# Designing a minibinder against a Prevotella DUF1573 protein

The target was a DUF1573 domain-containing protein from unclassified Prevotella.

Target sequence: MKIHCGRIGIIVFFMCIVYSSCTKNKQKSLVLSKYECNFGKVRHGVLCADFVKLYNKGKKDIRVSRVGGDCGCTTVLIDRRIIVPGDSTVLHFSLDTKEKIGKIVNYIIIEANTDSVVHYVRLLATVE

Starting binder: GIILYIKIKSMSSKEITRLVKRLAKLLEKYAKKDEEIAIEIAYNLFRIILRYGTKKERKKFLKIFKKLLKTSKKKKYYKLFKSYYNFLKRI

Predicted starting complex, target first:
């Protein structure tokens, strides 16, 4: 009887510890509306353009320190570099297809004062 | 601040490999001497590896960054370089 009462108390205490551990808060502060943009089949020489929204889902201002592409064929422009909590901004980008025929895999690179500094959008196209 | 953007025009695979080696050497030098310059070199090295890097060159990049990250926890570039490392390791 004493052992069973002690074991019941230990089980309840252990469950409380497990719940505390399970409530570990993992927050992504910067969330993108999409992480991939596939332009599909395009004729070479076409300028492919799109946008992505950047959402501040965190509790502090987000400062975007750098936007760019992995090559000069990509133009990137962001409307605002400071995003207050609960707000969003728009990142505009274009892909110039004049230099390459075939499959393209490019990255838009976004750097911010978030825990994970680098964020990306993968750009896909098949240039004919 | 200082902004460095290296353009790749009409370079062969061999020339790109040489450029990657030179940037890696410069990064190791400036990681100790000038964090702002190191950040700009690392950005260009990361872009070039993403766009043009072979699997071998990606592995070399990961080794260099892993080494730098071991001794750089207090540097202002630490979170940035860790993010480059983690991204390239994932893809």

All structures and binding effects described here were predicted by computation, and none was measured.

## Helix 5 and a binder loop

The first variant, G53R/S83D, was a predicted improvement. On binder helix 5, S83 had hydrogen-bonded to the backbone of target V117 and V118. D83 kept only the V117 bond but extended its packing to target S116, while binder K79 gained contacts with target T114 and V117. Loop position 53 made no steady contact either way, so D83 was the likelier, though unproven, contributor. This variant became the parent, the design on which further changes were made.

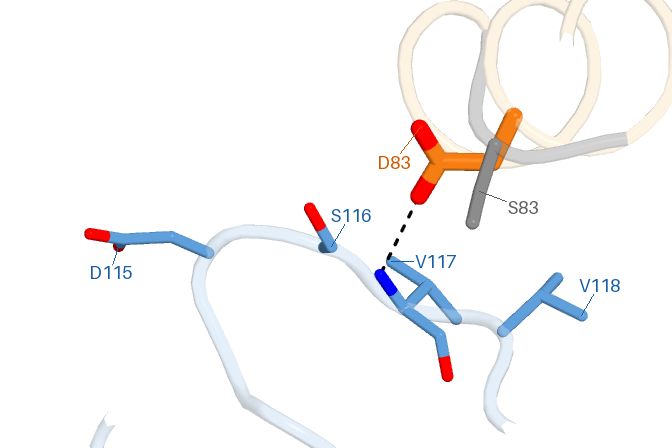
S83D, with the old side chain in gray, the new one in orange and target D115, S116, V117 and V118 in blue. Here and below, any dashes link polar atoms that lie close in one sampled model; the discussion ignores those that don't recur across predictions.

## The faces of helices 3 and 5

The E40A/Y43F variant was expected to bind far more weakly than the parent and was discarded. Both original residues had engaged target R66, E40 through a salt bridge and Y43 through packing. No reliable complex emerged, so loss of the charge pair was only a plausible cause.

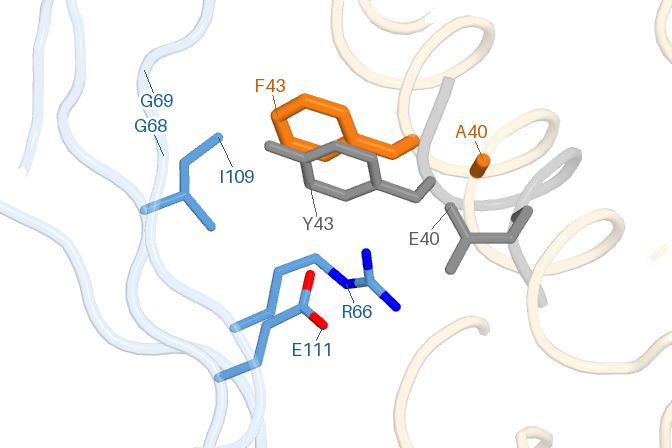
E40A/Y43F beside target R66, I109 and E111.

Under E40D/K79E, predicted affinity fell sharply, and the parent stayed. The binder could not be placed with confidence. The shorter aspartate may have struggled to reach target R66, while E79 put a negative charge where lysine had lain against target D115.

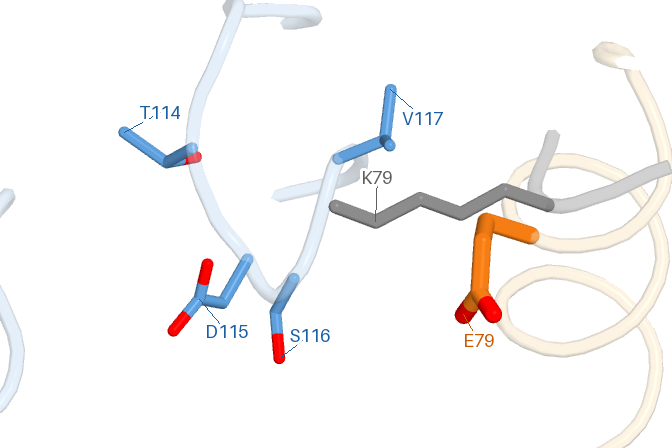
K79E beside target T114, D115 and V117.

The computed verdict on L50K was roughly steady binding. Binder L50 had rested against target Y107. Lysine kept that contact, reached target I109 and formed a salt bridge with target D70. Losses elsewhere, including the contacts between binder Y5 and target G72, may have offset these gains. The parent kept leucine.

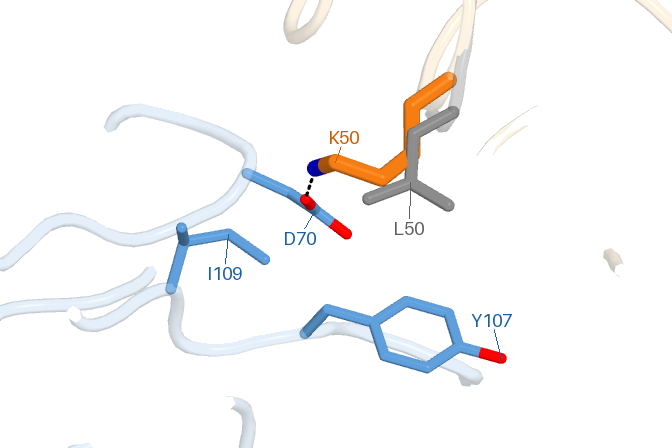
L50K with target D70, Y107 and I109.

For L80K/Y84I, the direction of predicted binding was steeply downward. Binder L80 had touched target V117, and binder Y84 had hydrogen-bonded to target E111 while lying against V118. Isoleucine cannot make that bond, and lysine brings charge to a hydrophobic contact, but without a trustworthy model neither explanation could be checked. Both changes were dropped.

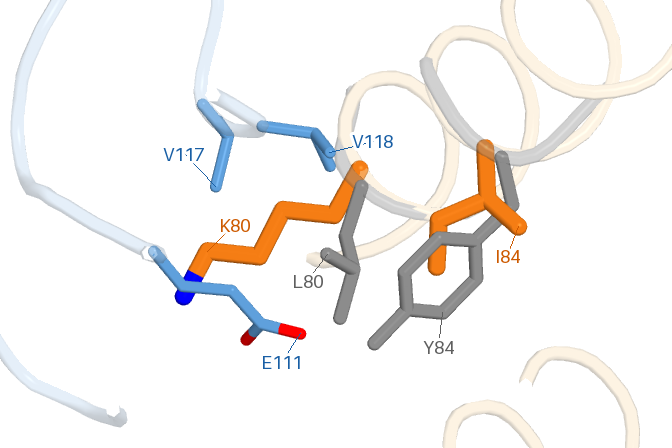
L80K/Y84I laid onto the parent's pose, with target E111, V117 and V118.

Y43W/R53H amounted to a predicted improvement and was carried forward. Where binder Y43 had packed against target R66 alone, the larger indole of W43 also covered G68 and I109. Glycine has no side chain and leaves room for a flat ring, which may explain the fit. Binder position 53 still made no lasting contact, although its effect was not tested separately.

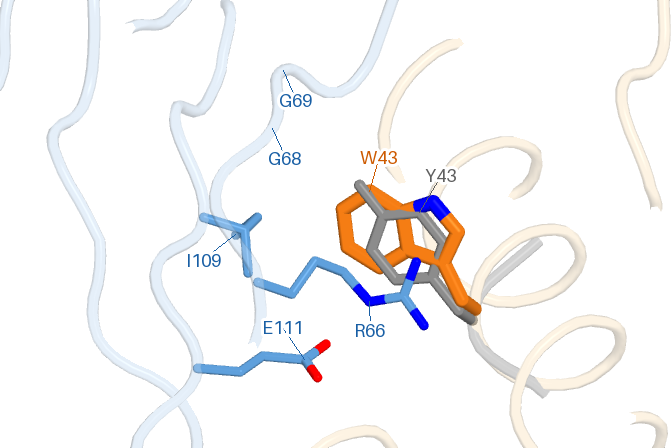
Y43W with target R66, G68 and I109.

The W43D/L50S variant was predicted to bind much more weakly than the parent and was rejected. Small polar residues replaced both the indole and the leucine that had lain against target D70 and Y107. No dependable binding arrangement was found, presumably because helix 3 had lost so much nonpolar surface.

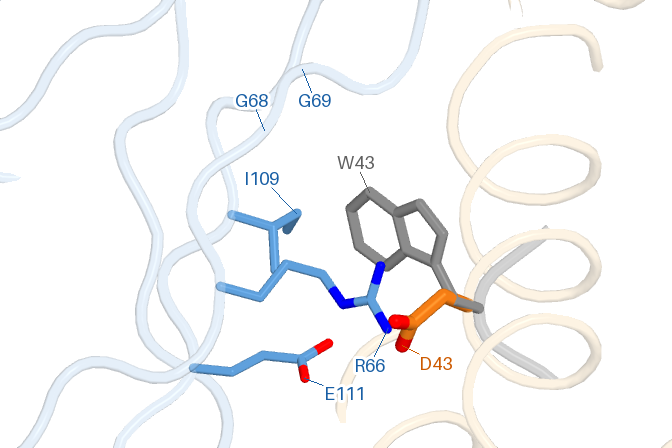
W43D laid onto the parent's pose, with target R66, G68 and I109.

## Helix 5 and the target's tyrosines

Under F87M, modelled affinity rose, and methionine joined the parent. Both side chains contacted target Y107, I109 and Y120. Elsewhere, binder R47 and D83 gained hydrogen bonds to the target backbone at G69 and V118, respectively. This single change earned the credit, perhaps because a flexible side chain filled the same space while letting the helices settle.

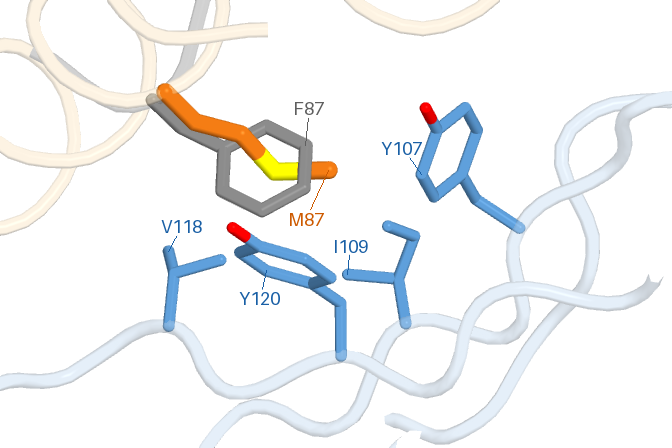
F87M among target Y107, I109, V118 and Y120.

The verdict on L80M/M87V was worse predicted binding, so the parent stood. The shorter V87 touched target V118 and Y120 but no longer reached Y107 or I109. Binder residue 80 meanwhile shifted from target E111 to V117. Reduced reach at position 87 was a reasonable explanation, though either change could have contributed.

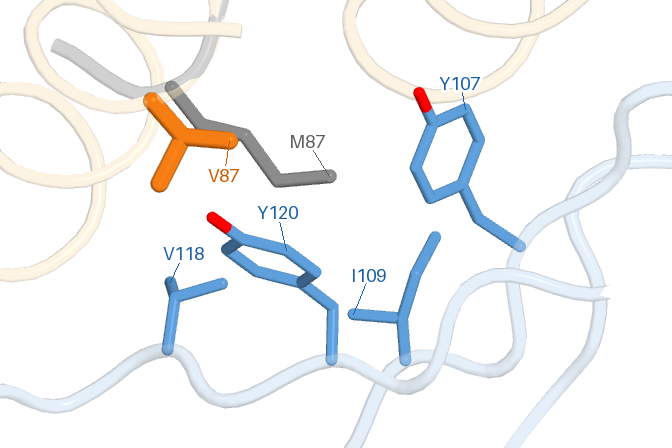
M87V with target Y107, I109, V118 and Y120.

## Helix 1 and the chain ends

With Y5M/I91V, computed binding moved upward, and both changes were kept. Binder Y5 had touched target C71, whereas M5 had no steady partner in this model. V91 lay against target Y107 and Y120, as isoleucine had. Binder K9 and R47 gained packing with target E99 and D70, respectively, but contacts at the changed sites did not explain the gain.

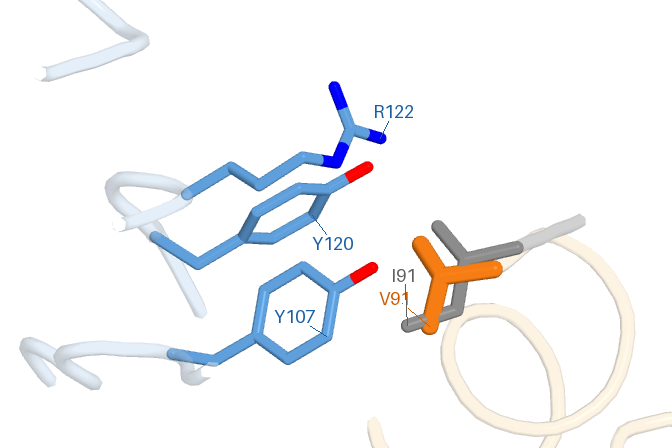
I91V beside target Y107, Y120 and R122.

I2N/K9D/K59P was, in sum, a predicted improvement and became the parent. Unlike the isoleucine before it, binder N2 engaged the target, hydrogen-bonding to the backbone of T74, and binder I6 came to rest against target G72. Position 9 gave up its salt bridge with target E99 and only grazed C71 and G72, while position 59 remained without a steady partner. Helix 1 may have found a better seat, but no single change could be credited.

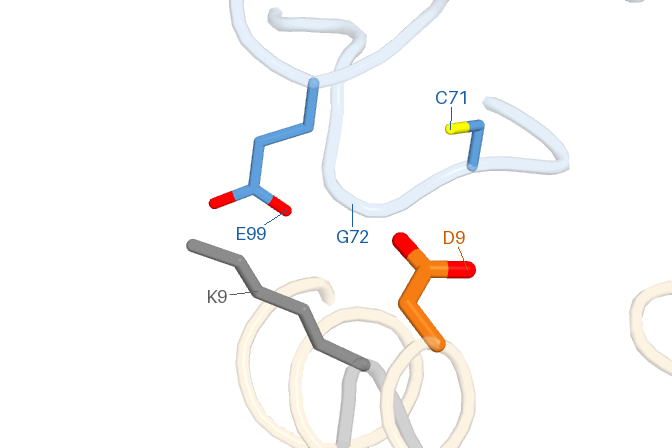
K9D with target C71, G72 and E99.

The I6M/F61Y variant was expected to bind more strongly than the parent and replaced it. M6 contacted target G72 just as I6 had, and neither residue at binder position 61 steadily touched the target. The hydrogen bond from binder N2 disappeared, so the contacts offered no clear reason for the result.

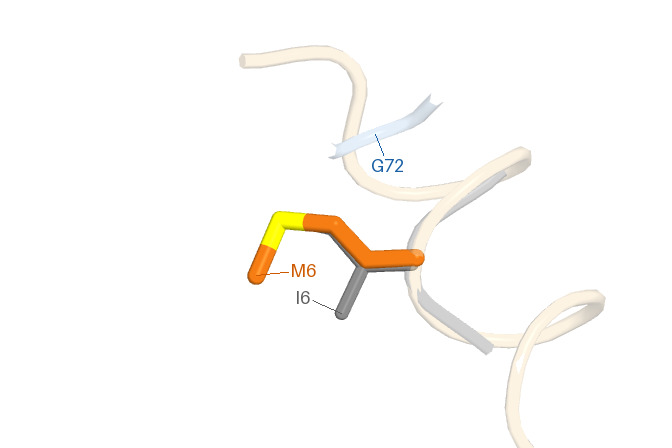
I6M beside target G72.

## Around target R66 and E111

Under N2L/W43E, predicted affinity dropped steeply, and the variant was set aside. E43 formed a salt bridge with target R66, but it lost the indole's packing against G68, I109 and E111 and sat near the like charge of E111. Binder E40 also lost its own bridge to target R66, so one charge pair merely replaced another. Binder position 2 went from a glancing contact to no steady one, and M5 and M6 lost their packing.

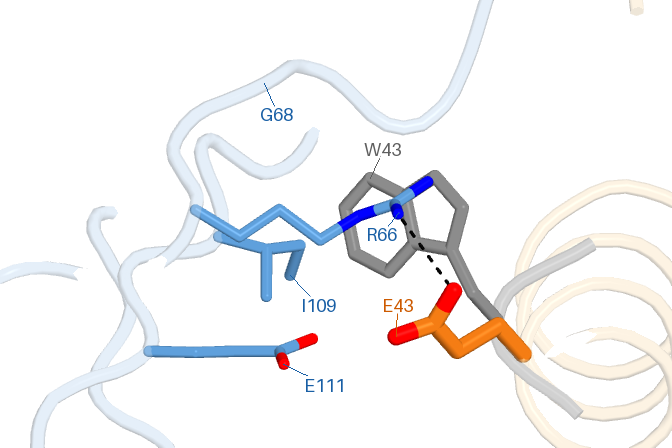
W43E with target R66, G68, I109 and E111.

For M5L/W43N, the computed verdict was much worse binding, and neither change was kept. N43 hydrogen-bonded to target R66 and E111 but no longer covered G68 or I109. Binder L5 retained the contact that M5 made with target C71 in the parent and added D70. Because asparagine is neutral, the result suggested that lost packing at position 43 mattered even without charge repulsion.

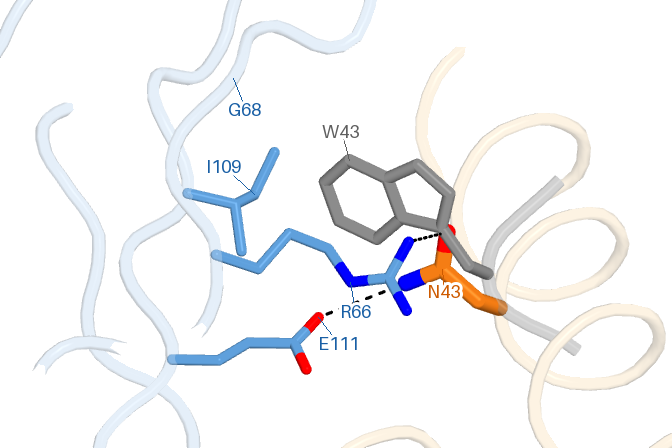
W43N with target R66, G68, I109 and E111.

M5V/W43D sent predicted binding sharply downward, leaving the parent in place. D43 paired with target R66 but lay close to the negative E111 and lacked the indole's broad contact, while binder V5 did not reach target C71. Every replacement of W43 had come with a second change, yet their shared outcome pointed to a need for the large ring.

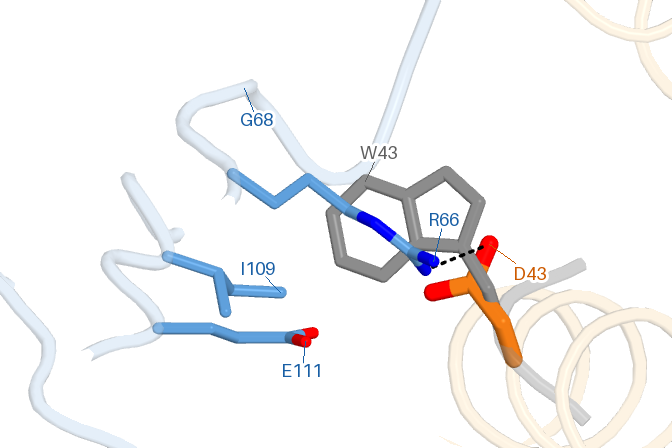
W43D with target R66, G68, I109 and E111.

E40H/L80V was a predicted setback and was not adopted. H40 only brushed target R66, where glutamate had formed a salt bridge. Binder residue 80 moved from target E111 to V117, and binder W43 and Y84 also lost their packing against E111. Either the missing charge pair or this rearrangement could have been responsible.

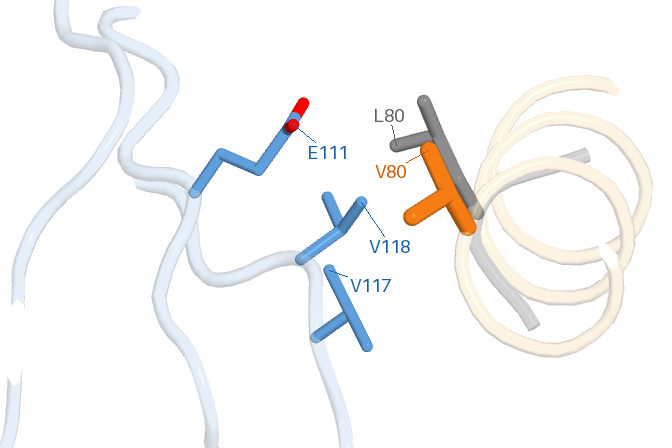
L80V beside target E111, V117 and V118.

The E40H/M87T variant was expected to bind far more weakly than the parent and was also discarded. The salt bridge to target R66 was again lost, and T87 touched only target Y120, giving up Y107 and I109. As with valine, a short branched side chain seemed unable to span this patch.

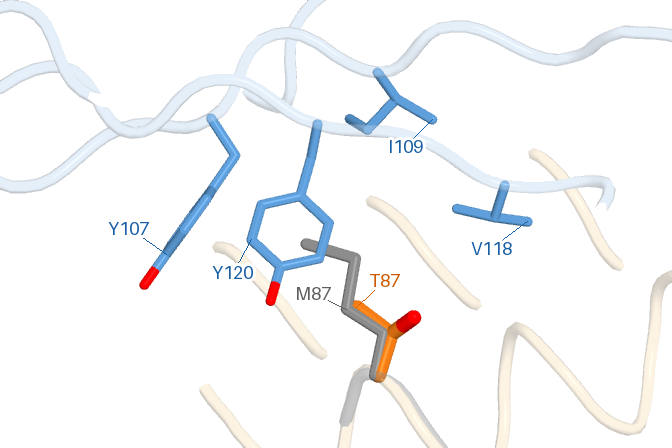
M87T with target Y107, I109, V118 and Y120.

## The whole interface

The best design was the parent established by I6M/F61Y. It carried I2N/Y5M/I6M/K9D/Y43W/G53H/K59P/F61Y/S83D/F87M/I91V, had a confidently modelled interface and was predicted to bind far better than the starting design.

Final binder: GNILMMKIDSMSSKEITRLVKRLAKLLEKYAKKDEEIAIEIAWNLFRIILRYHTKKERPKYLKIFKKLLKTSKKKKYYKLFKDYYNMLKRV

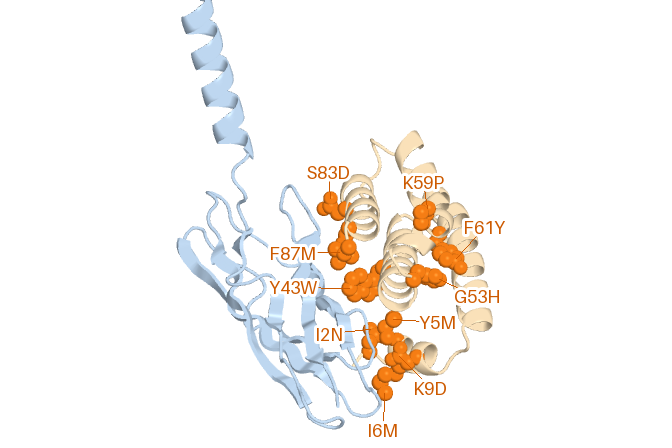
The final complex, with the target in pale blue, the binder in pale orange and side chains that differ from the start as orange spheres.

The predictions favored an interface carried by binder helices 3 and 5. On helix 3, they favored glutamate at 40 to pair with target R66, and tryptophan at 43 to cover target R66, G68, I109 and E111. Binder F46 and L50 supplied nonpolar packing, although lysine was tolerated at 50, and R47 bonded to the target backbone.

On helix 5, the preferred design used leucine at 80 and tyrosine at 84 against target E111, aspartate at 83 against the backbone of target V117 and V118, and a long, flexible methionine at 87 across target Y107, I109 and Y120. Binder M5, M6 and V91 added further nonpolar contacts.

The predictions disfavored smaller polar residues at 43, short branched residues at 87 and replacements of E40 or L80, although all of these were tested alongside other changes. A new salt bridge or hydrogen bond did not make up for the loss of broad packing.